# Nanobody mutations against a putative methylmalonyl-CoA epimerase

A strand-borne phenylalanine stands out in this site on a putative methylmalonyl-CoA epimerase, with two isoleucines and several lysines on the surrounding loops and helices. The binder was a 116-residue nanobody, numbered sequentially along its chain. All structures and binding outcomes were computed, and none was measured.

Target sequence: MNQIDHIAIAVFSIQKTARTFSNLFNWEFSDIEVLPNQGVKVSFASLGDLHIELIEPMSDHSTLHTFLIKRGEGLHHIALKSGDIQADLSQLGELGMQLIQKGAQNGANGKRIAFISPKETSGVLIELCEPLKGEKQEDA

Starting nanobody: EVQLQASGGGLVQAGGSLRLSCAASRSISDFDAMGWYRQAPGKQRELVASILSDGRTIYPDSVKGRFAISRDNAENTVYLQMNSLKPEDTAVYYCNTKLDGVFEFWGQGTQVTVSS

Folding the sequences together gives this model.
């Protein structure tokens, strides 16, 4: 949990924001992946070993849309790489963290993810992100 | 872990009223939104009412003016007042909370049946 996998930015439109970042910084964003069970669309830009994720609600009924209405566009979460997400969640529980969710769930590109409540981390929403089987970490 | 307990459903004549309650296991001032959804047989679950943490409310046109969502922070409870009920309001009603753009919790449904 000492390497950043991605930094996520909540936006109303991936297409608009990706164009802006491409024009300003020459970032290249991936094709949009739709995650119907999470109610979002996502796109990634690679900045070396770190990715920037844009997340957009699929509809006005998405949980992310409620977040955007309340808080506006901007930084949403920091994702940390986890070699074993179940072991890491267990370790956080032993350190006294009260976890909102009981386990990992499926995220983008088939990865396993879990979120830590920002109440435990000074207002920062933290994601744990487990790589796919057979995927190698950059420094391995 | 957020637990939601919905109650107040039942059988009512068209034109009648019902009030649904949703009690939360923790402070409701912590959530970004609380709301009510419904699902009739053979249909998709649809939003009925939502109340944001800043007090704003959201209703679809099908219930606007007939339904009212409210909350009582001291009781950790959200209410749905349903007036002028129609047979097409017959559905299972679910309460829901949303937090941090990624957390969503659902209560068990309560049946509302409106007879003609």
């Amino acid at each position: 949990m000492n390497q950043i996998d991605h930094i996520a930015i909540a936006v109303f439109s991936i297409q608009k924001t990706a164009r802006t970042f491409s024009n300003l910084f020459n970032w290249e964003f991936s094709d949009i992946e739709v995650l119907p069970n999470q109610g979002v669309k996502v796109s990634f830009a690679s900045l070396g070993d770190l990715h920037i994720e844009l997340i957009e609600p699929m509809s006005d009924h998405s949980t992310l849309h409620t977040f955007l209405i309340k808080r506006g566009e901007g930084l949403h979460h920091i994702a940390l790489k986890s070699g074993d997400i179940q072991a890491d969640l267990s370790q956080l529980g032993e350190l006294g963290m009260q976890l909102i969710q009981k386990g990992a769930q499926n995220g983008a590109n088939g990865k396993r993810i879990a979120f830590i409540s920002p109440k435990e981390t000074s207002g920062v929403l933290i994601e744990l992100c487990e790589p796919l089987k057979g995927e190698k970490q950059e420094d391995a | 872990e957020v637990q939601l307990q919905a109650s107040g459903g039942g059988l009512v004549q068209a034109g009648g009223s019902l009030r649904l309650s949703c009690a939360a296991s923790r402070s409701i001032s912590d959530f970004d939104a609380m709301g009510w959804y419904r699902q009739a047989p053979g249909k998709q679950r649809e939003l009925v009412a939502s109340i944001l943490s800043d007090g704003r409310t959201i209703y679809p046109d099908s219930v606007k003016g007939r339904f009212a969502i409210s909350r009582d922070n001291a009781e950790n409870t959200v209410y749905l007042q349903m007036n002028s009920l129609k047979p097409e309001d017959t559905a299972v009603y679910y309460c829901n909370t949303k937090l941090d753009g990624v957390f969503e919790f659902w209560g068990q449904g309560t049946q509302v049946t409106v007879s003609s």

Each variant carried one nanobody mutation and was compared with the current lead, initially the starting design.

## 1. V102T

In the V102T variant, the predicted interaction with the target was weakened. Val102 in CDR3 had rested against the target's Phe115 and Leu125. Threonine gave no reliable pose, but a hydroxyl plausibly suited these nonpolar neighbours less than the methyl it replaced.

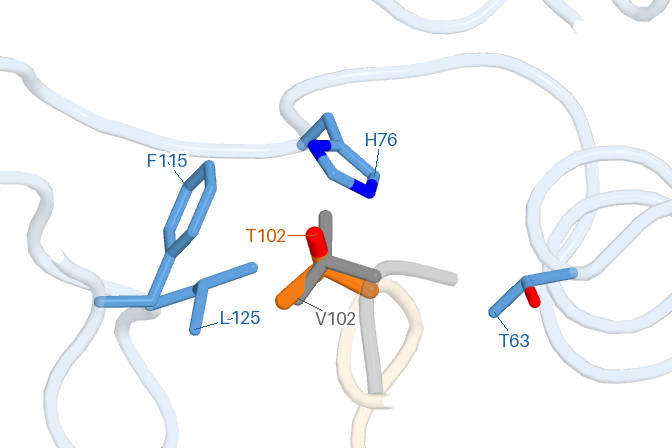
V102T near target Thr63, His76, Phe115 and Leu125, with the old side chain gray, the new one orange and target residues blue. These views use one predicted model apiece and draw its polar contacts as dashes; only those that persist from model to model count as bonds in the text.

## 2. D30E

Next came D30E, which left predicted binding essentially unaffected. Both acids formed a salt bridge from CDR1 to the target's Lys119, whose flexible side chain could presumably accommodate either length. Asp30 stayed.

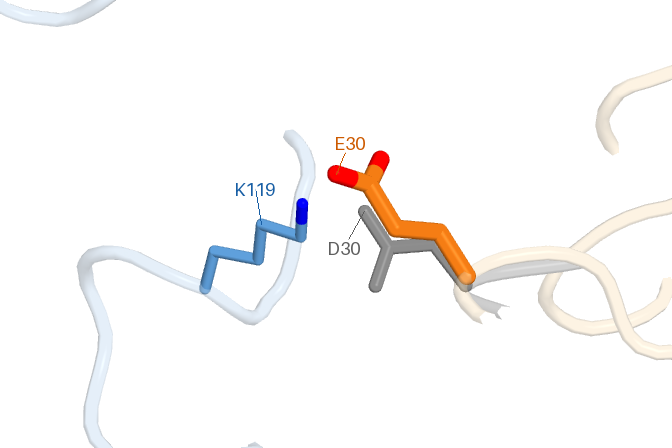
D30E beside target Lys119.

## 3. D32E

For this binder, D32E was predicted to hinder binding. Asp32 in CDR1 had lain against the target's Lys70 and formed a salt bridge with it. Glutamate kept the charge, so its extra length may have been the problem, although no dependable pose emerged to show this.

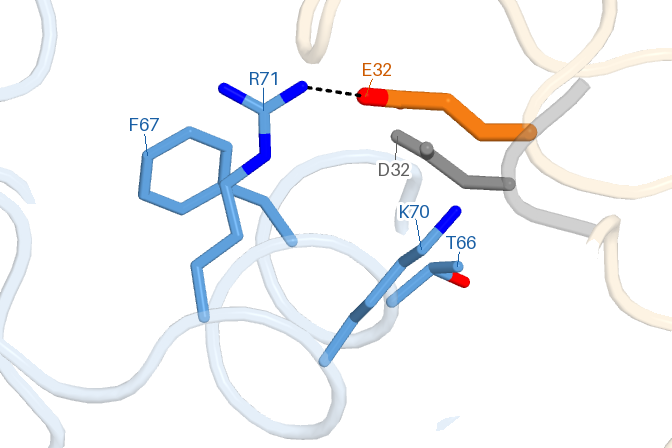
D32E with target Thr66, Phe67, Lys70 and Arg71.

## 4. E104Q

With E104Q, the modelled complex seemed more loosely bound. Glu104 in CDR3 had only grazed the target's Thr63, and the uncharged variant could not be placed with confidence. So slight a contact did not explain the loss.

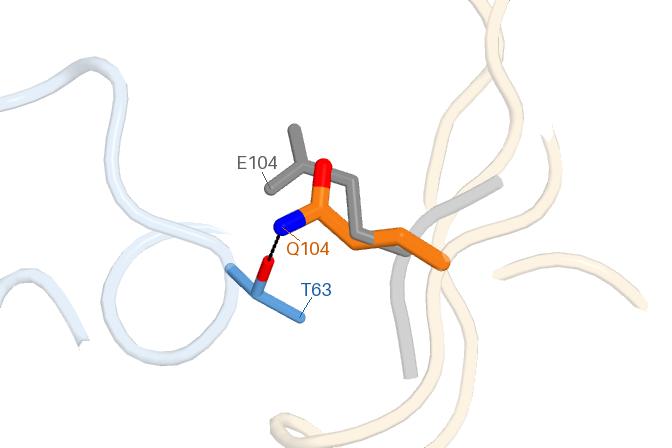
E104Q near target Thr63.

## 5. S53A

In the S53A variant, the predicted interaction was strengthened, making it the current lead. Ser53 in CDR2 had hydrogen-bonded to the target's Lys70, whereas alanine simply nestled against it.

The binder's Asp32 gave up its Lys70 contacts, including the salt bridge, and settled against the target's Thr66. Meanwhile, the binder's Ser29 and Asp30 gained backbone hydrogen bonds to Lys70. Removing the hydroxyl may have freed the lysine for this better arrangement.

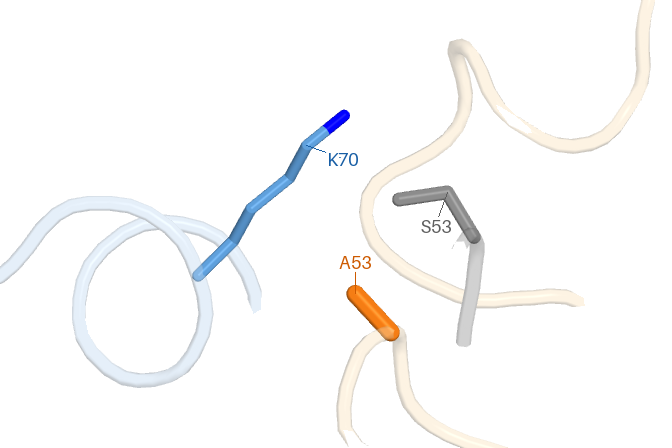
S53A beside target Lys70.

## 6. K98H

K98H was examined next, and it enhanced predicted binding. Lys98 in CDR3 had touched the target's Thr63 and hydrogen-bonded to the backbone of its His61. Histidine kept the Thr63 contact but bonded to the target's Thr66 instead, while the binder's Gly101 gained a backbone hydrogen bond to Thr63.

The shorter ring may have seated CDR3 better against this helix. K98H joined S53A in the current lead.

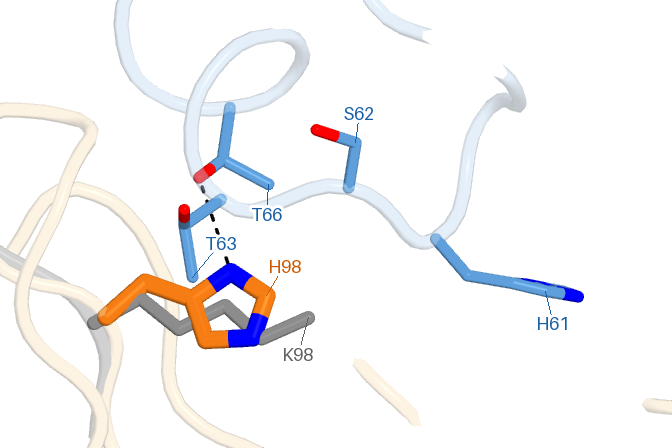
K98H with target His61, Ser62, Thr63 and Thr66.

## 7. F31Y

F31Y was predicted to be roughly binding-neutral. Either ring at this CDR1 position merely brushed the target's Lys70, and the added hydroxyl found no partner on the target. Phe31 was retained.

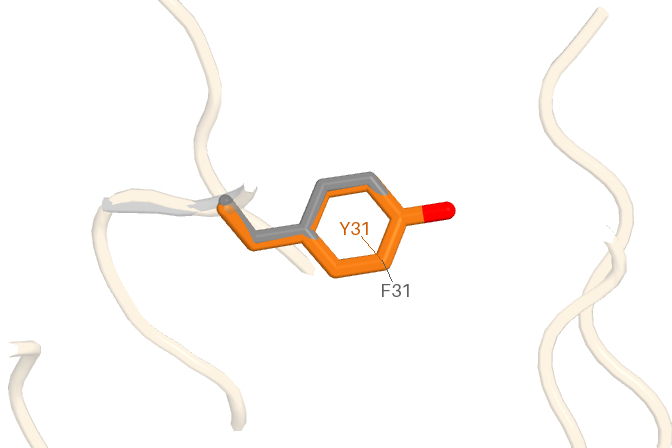
Close-up of F31Y, with no target residue near enough to be drawn.

## 8. G101L

With G101L, the modelled complex seemed far more loosely bound. The backbone of Gly101 in CDR3 had hydrogen-bonded to the target's Thr63 and to the main chain of its Leu64. Leucine lost both bonds and leaned on the target's Phe67 and Arg71.

Elsewhere, the binder's Ser29 and Asp30 lost their backbone bonds to the target's Lys70, and Asp32 left Phe67 to pair with that lysine again. The binder's Tyr37 and His98 picked up contacts with the target's His61. A side chain here probably blocked the close backbone approach and shifted the interface.

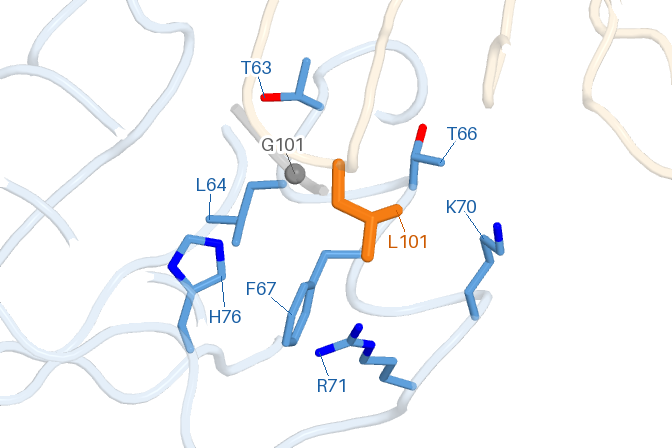
G101L among target Thr63, Leu64, Thr66, Phe67, Lys70, Arg71 and His76.

## 9. L52Q

In the L52Q variant, the computed interaction was weakened. Leu52 in CDR2 had packed against the target's Ile69, while glutamine only skimmed Ile69 and Thr66. The polar amide was probably a poor substitute in this hydrophobic pairing.

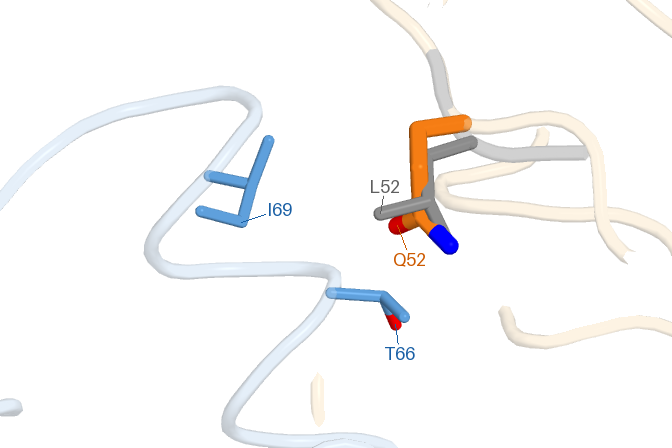
L52Q beside target Thr66 and Ile69.

## 10. D100Y

D100Y followed, and predicted binding was enhanced by it. Like the aspartate, Tyr100 in CDR3 made a backbone hydrogen bond to the target's His76 and lay against its Pro118, but it also reached the target's Ile100. The binder's Glu1 gained a main-chain hydrogen bond with the target's Leu99, while Val102 lost touch with the target's Leu125.

An aromatic ring likely suited this nonpolar patch better than a carboxylate. D100Y was carried into the current lead.

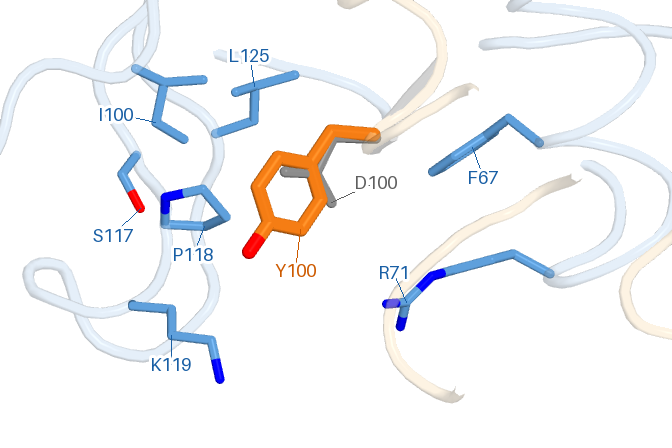
D100Y among target Phe67, Arg71, Ile100, Ser117, Pro118, Lys119 and Leu125.

## 11. V102T

On the updated lead, V102T was predicted to hinder binding. Threonine kept valine's contact with the target's Phe115, but the bond from the binder's Glu1 to the target's Leu99 disappeared. Since the two side chains are similar in shape, the losses on both backgrounds suggested a preference for nonpolar character.

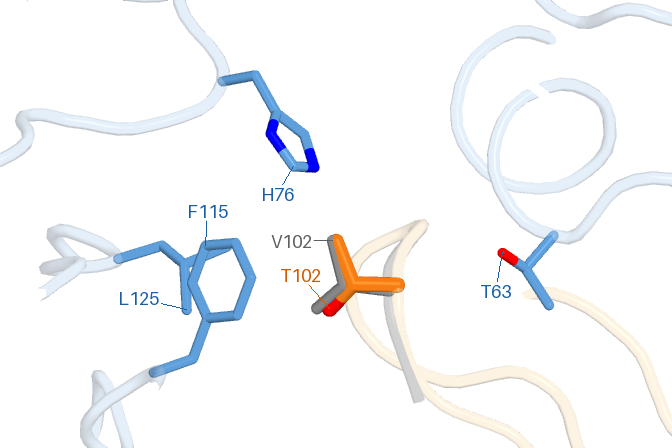
V102T with target Thr63, His76, Phe115 and Leu125.

## 12. A53R

With A53R, the modelled complex seemed much more loosely bound. Ala53 had sat against the target's Lys70, and arginine yielded no trustworthy pose. A long, positive side chain could have crowded and repelled that lysine and the adjacent Arg71.

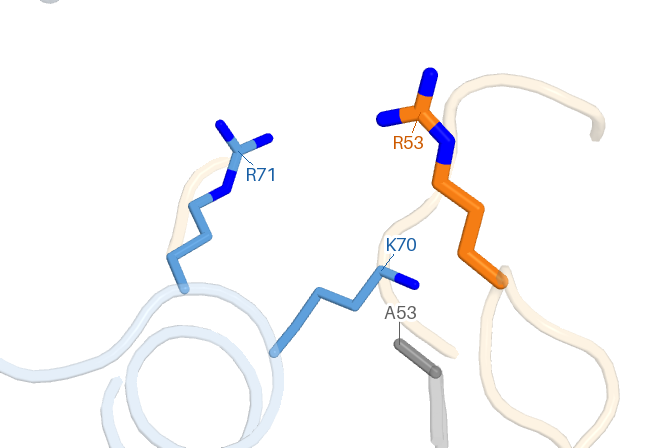
A53R near target Lys70 and Arg71.

## 13. G101N

In the G101N variant, the predicted interaction was greatly weakened. No convincing pose remained, so the fate of glycine's backbone bonds to the target's Thr63 and Leu64 was unknown. Polar asparagine and nonpolar leucine both fared badly, pointing to limited room or a backbone shape that favors glycine.

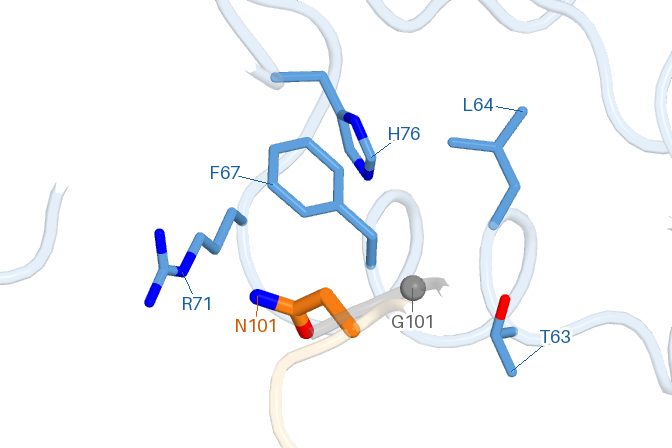
G101N with target Thr63, Leu64, Phe67, Arg71 and His76.

## 14. D54Q

When D54Q was examined, predicted binding was about the same. Asp54 in CDR2 had rested on the target's Ile69, which glutamine scarcely reached, and the binder's Ser29 lost its backbone bond to the target's Lys70. Neither contact appeared essential by itself. Asp54 stayed.

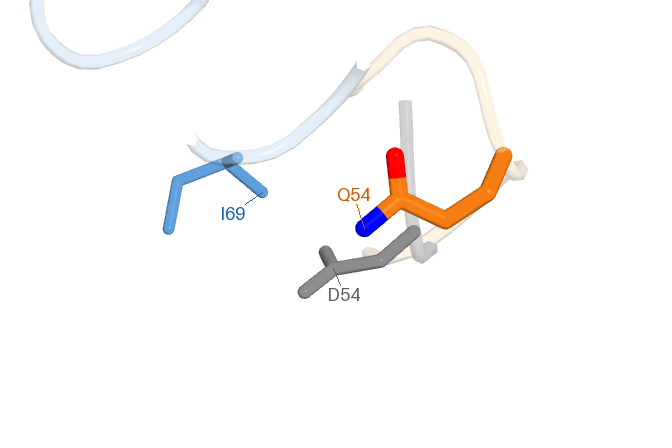
D54Q beside target Ile69.

## 15. F103L

For this binder, F103L was predicted to hinder binding severely. Phe103 in CDR3 had spanned the target's Ile100, Gln101 and Phe115. The leucine variant had no reliable pose, but hydrophobicity alone seemed insufficient, perhaps because covering this surface took a broad, flat ring.

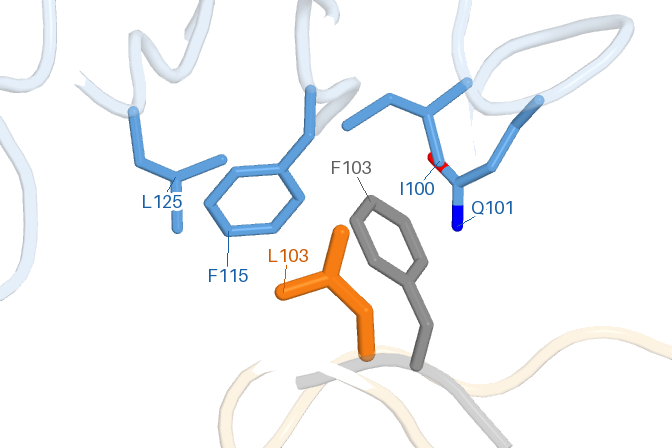
F103L with target Ile100, Gln101, Phe115 and Leu125.

## The resulting design

The best design was S53A+K98H+D100Y. It was predicted to bind far better than the starting nanobody, with moderate confidence in the modelled interface.

Final sequence: EVQLQASGGGLVQAGGSLRLSCAASRSISDFDAMGWYRQAPGKQRELVASILADGRTIYPDSVKGRFAISRDNAENTVYLQMNSLKPEDTAVYYCNTHLYGVFEFWGQGTQVTVSS

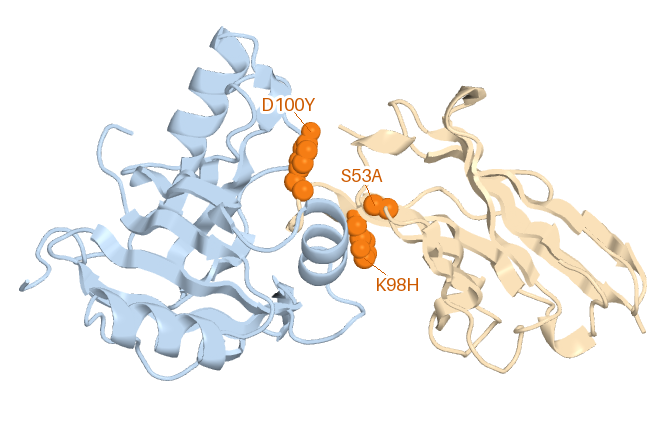
The whole final complex, with the target pale blue, the binder pale orange and the side chains that differ from the start as orange spheres.

## What the predictions favored

Against the target's Ile100, Phe115 and Pro118, the predictions favored a hydrophobic CDR3, with tyrosine at binder position 100, valine at 102 and phenylalanine at 103. The binder's Phe105 also touched this patch but was never varied. Along the target's Thr63–Lys70 stretch, they favored histidine at binder position 98, glycine at 101 for backbone hydrogen bonding, leucine at 52 against Ile69 and a small, nonpolar alanine at 53 against Lys70.

Either acid served at binder position 30, opposite the target's Lys119, and positions 31 and 54 tolerated the changes tried. The predictions argued against adding a side chain at 101, shrinking the ring at 103 to leucine, adding polarity at 52 or 102, and placing a bulky positive charge at 53. On the starting design, they also disfavored lengthening Asp32 and neutralizing Glu104, for less certain reasons.